The target was a helix-turn-helix transcriptional regulator from Pseudomonas.

Target sequence: MPTIAVRLKIERKRLELTQAEMAERCGISREIWCRYEQGKGLPGSEVLQAFLKAGGNVHFVLSGESPAEETLLIERFRACPKVLQDAILRALKTEH

Starting antibody Fv, numbered sequentially along each chain: VH: QVQLVQSGAEVKKPGASVKVSCETSGYDFTLYELSWVRQAPGHGLEWMGWIIPYYSVKNYAQKLQGRVTMTTDTSTSTAYMELRSLRSDDTAVYYCARDNEDTDVRDYWGQGTLVTVSS VL: DIQMTQSPSSVSASVGDRVTITCRASQGDEYFLAWFQHKPGKAPKLLIYAADKLQSGVPSRFSGSGSGTDFTLTISSLQPEDFATYYCQQDDDSSLTFGQGTRLEIK

The predicted pose of the binder on its target:
Amino acid sequence: MPTIAVRLKIERKRLELTQAEMAERCGISREIWCRYEQGKGLPGSEVLQAFLKAGGNVHFVLSGESPAEETLLIERFRACPKVLQDAILRALKTEH
Amino acid sequence: QVQLVQSGAEVKKPGASVKVSCETSGYDFTLYELSWVRQAPGHGLEWMGWIIPYYSVKNYAQKLQGRVTMTTDTSTSTAYMELRSLRSDDTAVYYCARDNEDTDVRDYWGQGTLVTVSS
Amino acid sequence: DIQMTQSPSSVSASVGDRVTITCRASQGDEYFLAWFQHKPGKAPKLLIYAADKLQSGVPSRFSGSGSGTDFTLTISSLQPEDFATYYCQQDDDSSLTFGQGTRLEIK
């Protein structure tokens, strides 16, 4: 399973922040942040809130998913004719 | 088991371009940083840049800005490094490498690709 | 960019000798300081990470130390397979920098 730790790292790098810069914005030491990126602890709600304020995608970090894309998919599916809806469901069922 | 398998050796003329591939397996390709490192004959290791496939986020070594492009193909789990406007001093062995999540250091290496730029 | 300077640039030594290689960084970030061994025709091999932690499968004759801007790799008793070039490397989160290398040669 891709870990929360891995997703924290790629979000930090997307934001173009060093571990020290991210830790400062989260009000913790660089060593503590580094432990989170190694999977040696989980950030608490205060750290995650600061991470969000720094531009981090908390939903992606926690779930590994993009909810905006899922929402669009559901909206477009519901707008499809029934025949196409059934075909889409058949394709998803056979591909695992 | 993480594996990185690179494309074969190439011979190029000055001014041409080269594109080296790094096909990966054994892990989720999209989530891990890949780096490119080269070594010219008689010289040390030189970092060229990194890419994170999920976002296509990348950073190149300053001396290579404008000449290097790193891309990925998620459908084949393959990374590419293209170096343009080749010069004789670009003759080197080129490596791709992936970070180890436990050490945060490049611990998985491709076998290397020799690129020769003949004058 | 961080500048990494290794010393010495080459060492001649015999099997059984103790060898010390140093690395000085222009800006210190010891947490991601690593040591690599590189032999011609092979990919670089990680020896030490986080300045002093031994990588799995690496013989215990290798050790690392240091903090701030000064770091040391020590090989306590050279073996024939240890003749190679050694690099320090630092990751500053935006780029990676290698030292210029230290060539360890048989005397």

The structures and binding effects you'll see were computed, not measured, and may be mistaken.

## Mutant 1

We began with light Y31F and D93V. Y31 lay against target R30 and C34 and hydrogen-bonded to Q38. D93 formed a salt bridge with target R12, touched T18, and made hydrogen bonds with K13 and Q19.

Computed binding went down, and we kept the starting design as the reference. The mutant couldn't be placed reliably, but removing those polar groups was a plausible cost.

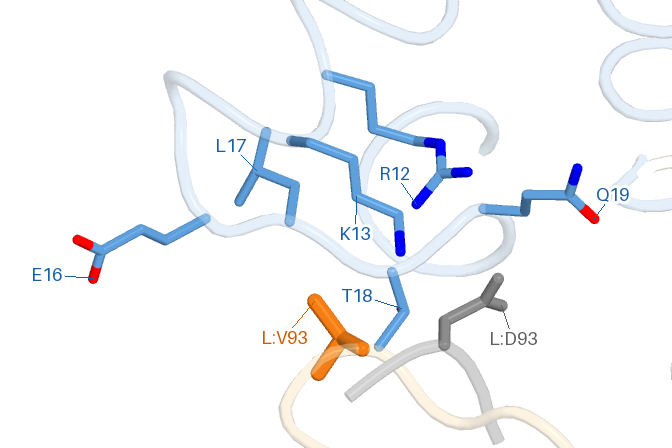
Light D93V near target R12, T18 and Q19, with the old side chain gray, the new one orange and target residues blue. In every panel, a dashed line is a polar contact in that particular model; some don't hold up in repeat predictions, and the text doesn't count them.

## Mutant 2

Next came heavy Y32M and light D29I. The tyrosine rested on target V6, and the aspartate paired with target R30.

Predicted binding was weaker, with no dependable structure to inspect. Isoleucine cannot form a salt bridge, though losing the aromatic ring may have mattered too.

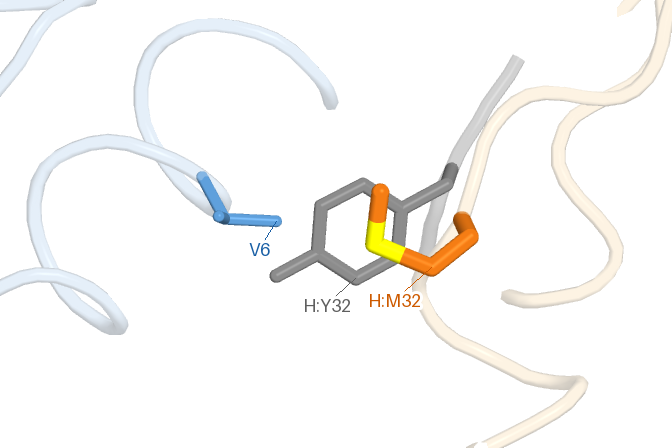
Heavy Y32M beside target V6.

## Mutant 3

Here we had heavy E33D with light Y31D and D92S. E33 formed a salt bridge with target K13, Y31 met target R30, C34 and Q38, and D92 grazed target T18.

Computed binding fell, and the pose was uncertain. Perhaps the shorter aspartate reached K13 poorly, but we couldn't separate the changes.

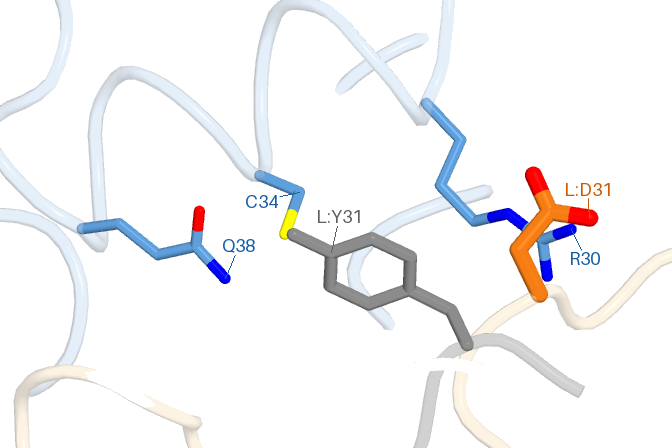
Light Y31D near target R30, C34 and Q38.

## Mutant 4

Heavy L31F and W50I replaced a leucine touching target P2 and a tryptophan lying against target K13.

This pair weakened predicted binding. No trustworthy pose emerged, so we could only suspect that isoleucine covered the lysine's hydrocarbon stem less well than a broad ring.

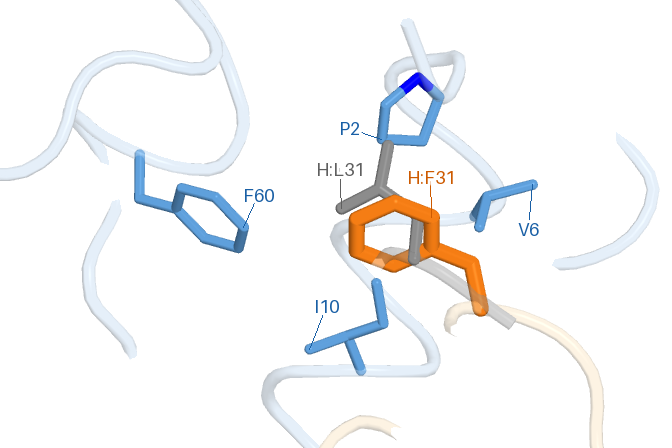
Heavy L31F near target P2, I10 and F60.

## Mutant 5

Then came heavy L31Y and V57L. L31 sat on target P2, while V57 only brushed target K13 and R14.

Computed binding went up, and this became the reference. Heavy Y31 now reached target I10 and F60 as well as P2, and L57 settled against R14. The longer side chains probably filled the interface better, although heavy I52 lost its packing on target K13, and light Y31 on target R30.

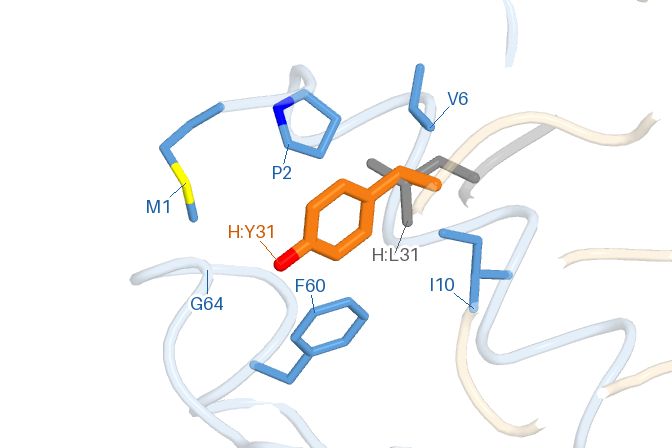
Heavy L31Y among target P2, V6, I10 and F60.

## Mutant 6

Heavy S56G and light Y31L changed a serine with no steady partner and a tyrosine that now just skimmed target R30.

Predicted binding was about the same, so the reference stayed. Neither new residue engaged any further. Elsewhere, heavy E33 gained a salt bridge to target K9 and light D29 lost its bridge to R30, among other shifts that may have cancelled out.

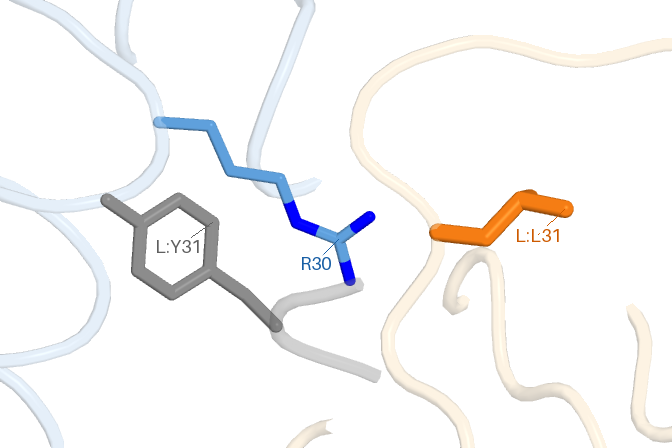
Light Y31L beside target R30, with the old binder laid onto the new pose.

## Mutant 7

This mutant carried heavy D28Y, E33W and E101F. D28 lightly touched target M1 and P2, E33 paired with K13, and E101 grazed Q38.

Computed binding dropped sharply, leaving no reliable pose. Losing the K13 salt bridge was one likely cause, consistent with mutant 3, and crowding by the new rings was another.

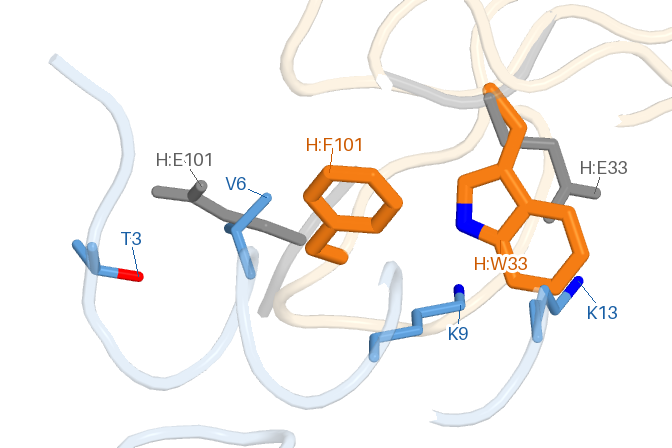
Heavy E101F and E33W near target V6, K9 and K13, with the mutant laid onto the earlier design's pose.

## Mutant 8

We moved on to heavy Y32D and L57W with light F32Q. The old residues leaned on target V6, R14 and Q19, respectively.

Predicted binding was far weaker, and the complex couldn't be modelled with confidence. Aspartate probably made a poor neighbour for the nonpolar V6, though any of these changes could have disrupted packing.

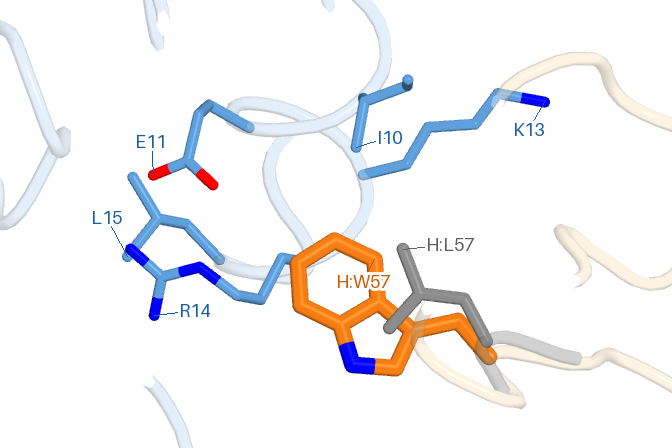
Heavy L57W near target K13 and R14, with the mutant laid onto the earlier design's pose.

## Mutant 9

Heavy E101V came with light D93G and S94L. E101 hardly met target Q38, and S94 had no steady contact. D93 paired with target R12, touched T18 and hydrogen-bonded to the Q19 backbone.

Predicted binding was stronger, and we carried all three forward. L94 spread across target K13, E16, L17 and T18, G93 made a backbone hydrogen bond to R12, and V101 touched V6. Light D92 also bonded to target Q19, backbone to backbone. Glycine may have let the loop settle, with the new packing outweighing the lost salt bridge.

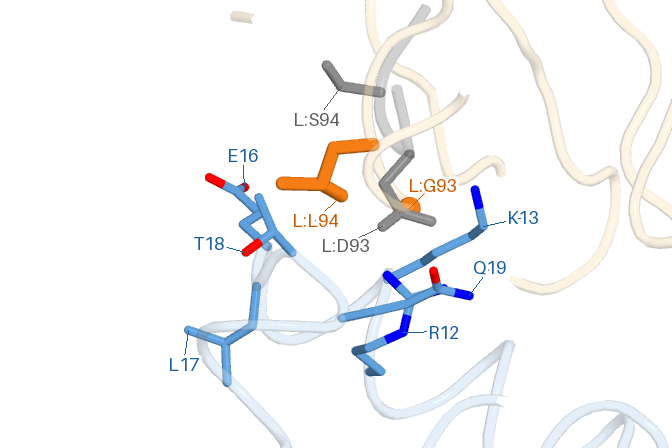
Light D93G and S94L beside target R12, K13 and E16 through Q19.

## Mutant 10

Next were heavy D104Q and light D92N. D104 had a salt bridge to target K9 and a hydrogen bond to Q19, and sat near the negatively charged E37. D92 held the backbone of target Q19.

Computed binding rose, giving us a new reference. Q104 hydrogen-bonded to the backbone of target E37 and lay against E37 and Q38. N92 kept its backbone bond and added contact with T18. Relieving repulsion near E37 plausibly helped, even though the bridges from heavy 104 to K9 and light D29 to R30 were gone.

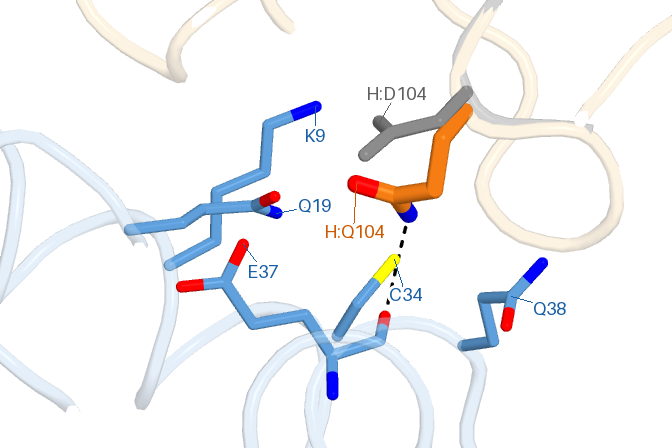
Heavy D104Q near target K9, E37 and Q38.

## Mutant 11

Heavy Y54F was paired with light Y31L. Y54 rested on target I10 and F60, while light Y31 scarcely reached target R30.

Computed binding held level, and the reference stood. F54 kept the same partners and L31 remained peripheral, which suggested that the hydroxyl at heavy 54 was dispensable.

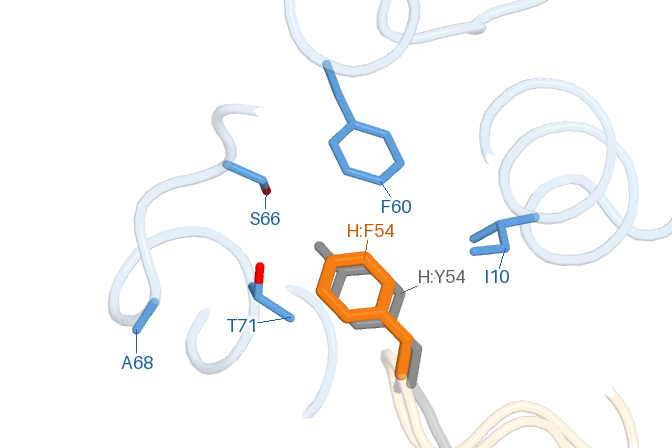
Heavy Y54F near target I10, F60 and T71.

## Mutant 12

Heavy Y54F appeared again, now with heavy V101I. Y54 touched target I10 and F60, and V101 by then touched Q38.

We saw little difference in predicted binding and kept neither change. F54 added target S66 and I101 added V6, but those extra contacts apparently offered no net benefit.

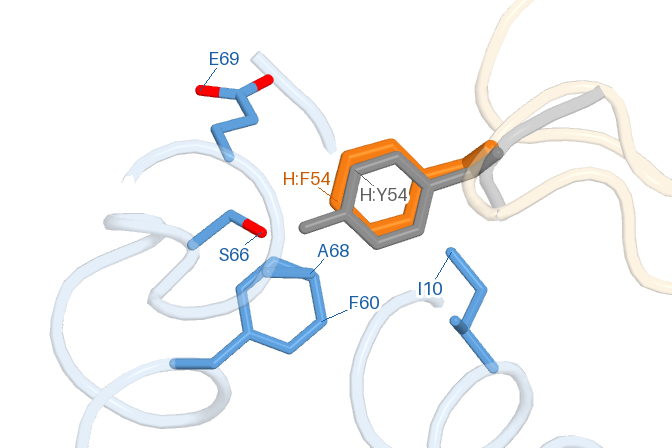
Heavy Y54F near target I10, F60 and S66.

## Mutant 13

Heavy Y32T and light L94E replaced the ring on target V6 and the leucine spanning target K13, E16, L17 and T18.

Computed binding went down. T32 had no steady contact, and E94 kept only E16 and T18. Lost packing probably contributed, as did placing a negative charge beside target E16.

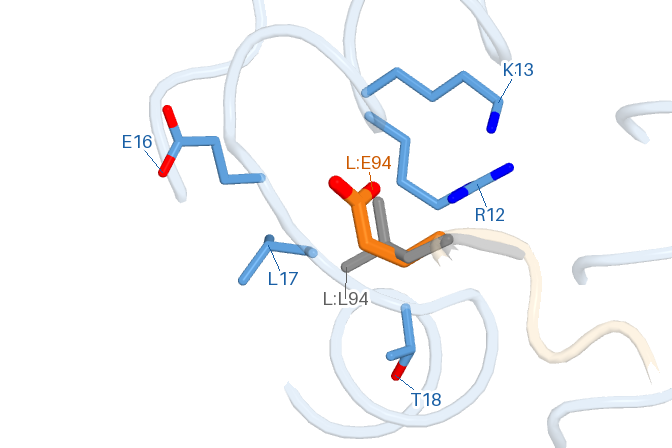
Light L94E beside target K13, E16, L17 and T18.

## Mutant 14

Here heavy L57P joined light D29T and L94I. L57 lay on target R14, D29 brushed R30, and L94 covered K13 and E16 through T18.

The result was much weaker predicted binding. P57 only grazed the target, T29 had no steady partner, and I94 lost K13. Proline may have distorted its loop, and isoleucine's earlier branch may have fitted less well than leucine's.

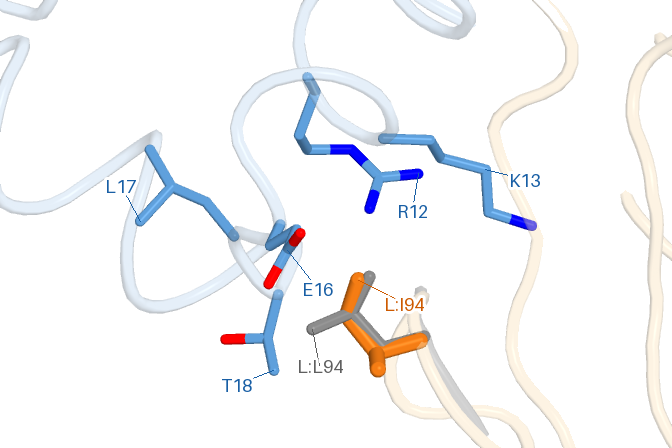
Light L94I beside target K13, E16, L17 and T18.

## Mutant 15

Then we had heavy Q104W and light G93W. Q104 touched target E37 and Q38 and bonded to the E37 backbone, while G93's backbone bonded to target R12.

Computed binding fell steeply. W104 touched K9, E37 and Q38 without that hydrogen bond, and W93 kept R12 and added Q19. But heavy V101 and D102 lost target Q38, and light F32 lost C34, so the bulky rings probably displaced their neighbours.

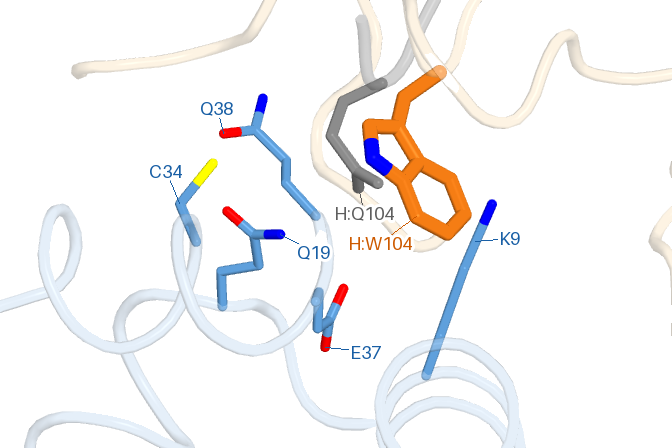
Heavy Q104W near target K9, E37 and Q38.

## Mutant 16

Heavy Y32H and light L94G revisited the tyrosine on target V6 and the leucine across target K13 and E16 through T18.

Predicted binding came out far weaker. Neither replacement held a steady contact. Glycine left no side chain at light 94, which might explain a larger loss than in mutant 13, although heavy 32 differed too.

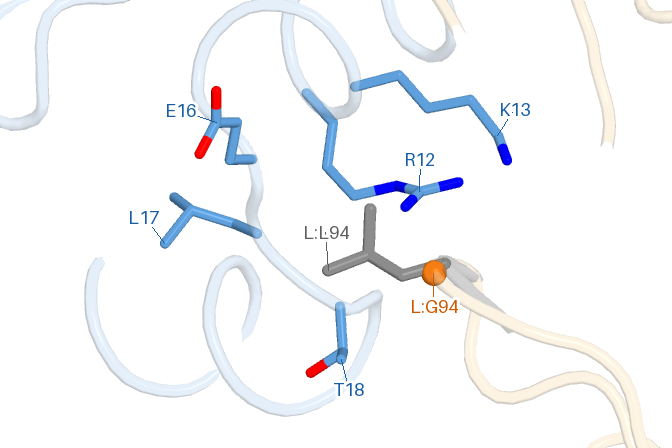
Light L94G beside target K13, E16, L17 and T18.

## Mutant 17

This one combined heavy W50M and Y54F with light E30D. W50 lay against target K13, Y54 against I10 and F60, and E30 against A20.

Computed binding declined. M50 and F54 kept those partners, D30 made a backbone hydrogen bond to target R30, and light L94 lost K13. Since Y54F had seemed harmless before, the other changes were the likelier causes.

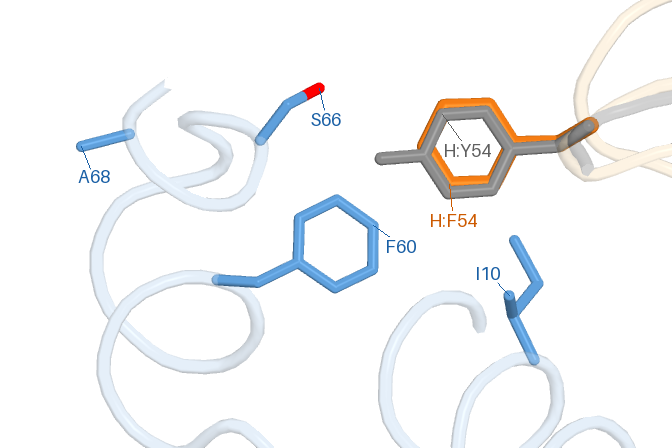
Heavy Y54F near target I10, F60 and A68.

## Mutant 18

Light E30A and N92R changed the glutamate on target A20 and the asparagine that touched target T18 and bonded to the Q19 backbone.

Predicted binding weakened. A30 made no steady contact, and R92 merely brushed T18 and Q19. The long arginine may have unsettled the backbone pairing, though losing A20 could also have counted.

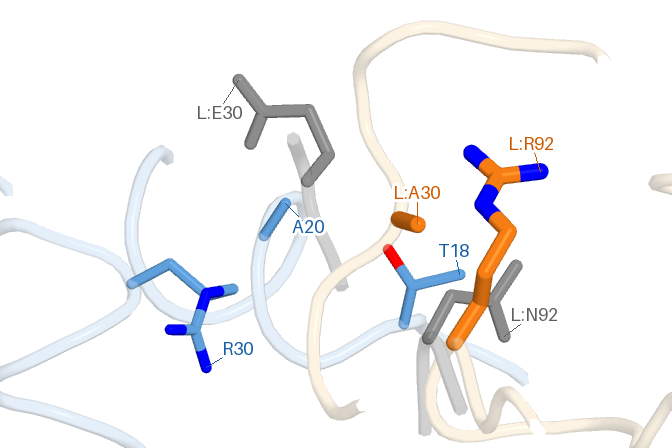
Light N92R and E30A near target T18, A20 and R30.

## What the predictions favored

The best design was mutant 10, carrying heavy L31Y, V57L, E101V and D104Q with light D92N, D93G and S94L. Its predicted binding was far stronger than the starting design's, and its interface was modelled with moderate confidence.

Final sequence: VH: QVQLVQSGAEVKKPGASVKVSCETSGYDFTYYELSWVRQAPGHGLEWMGWIIPYYSLKNYAQKLQGRVTMTTDTSTSTAYMELRSLRSDDTAVYYCARDNVDTQVRDYWGQGTLVTVSS VL: DIQMTQSPSSVSASVGDRVTITCRASQGDEYFLAWFQHKPGKAPKLLIYAADKLQSGVPSRFSGSGSGTDFTLTISSLQPEDFATYYCQQDNGLSLTFGQGTRLEIK

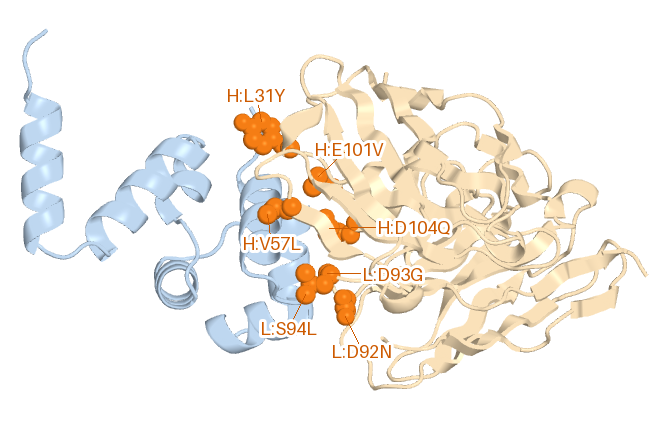
The whole final complex, with the target pale blue, the binder pale orange and side chains that differ from the start as orange spheres.

So what did this target want? Changes always came in groups, so each preference was an inference. On the heavy chain, the predictions favored aromatic rings at 31, 32 and 54 over target P2, V6, I10 and F60, with either tyrosine or phenylalanine at 54. They favored W50 and L57 against target K13 and R14, and the best design kept acidic E33 and D99 opposite K13 and K9. Near target E37 and Q38, they preferred a modest hydrophobic residue at heavy 101 and neutral glutamine at 104.

On the light chain, they favored asparagine at 92 and glycine at 93, with backbone bonds to target Q19 and R12, and leucine at 94 across K13 and E16 through T18.

They argued against removing the large rings at heavy 32 and 50, replacing heavy E33 or light L94, and putting acids beside target E16 or E37. Proline at heavy 57 and arginine at light 92 also accompanied weaker predicted binding, as did tryptophan at heavy 57, heavy 104 or light 93.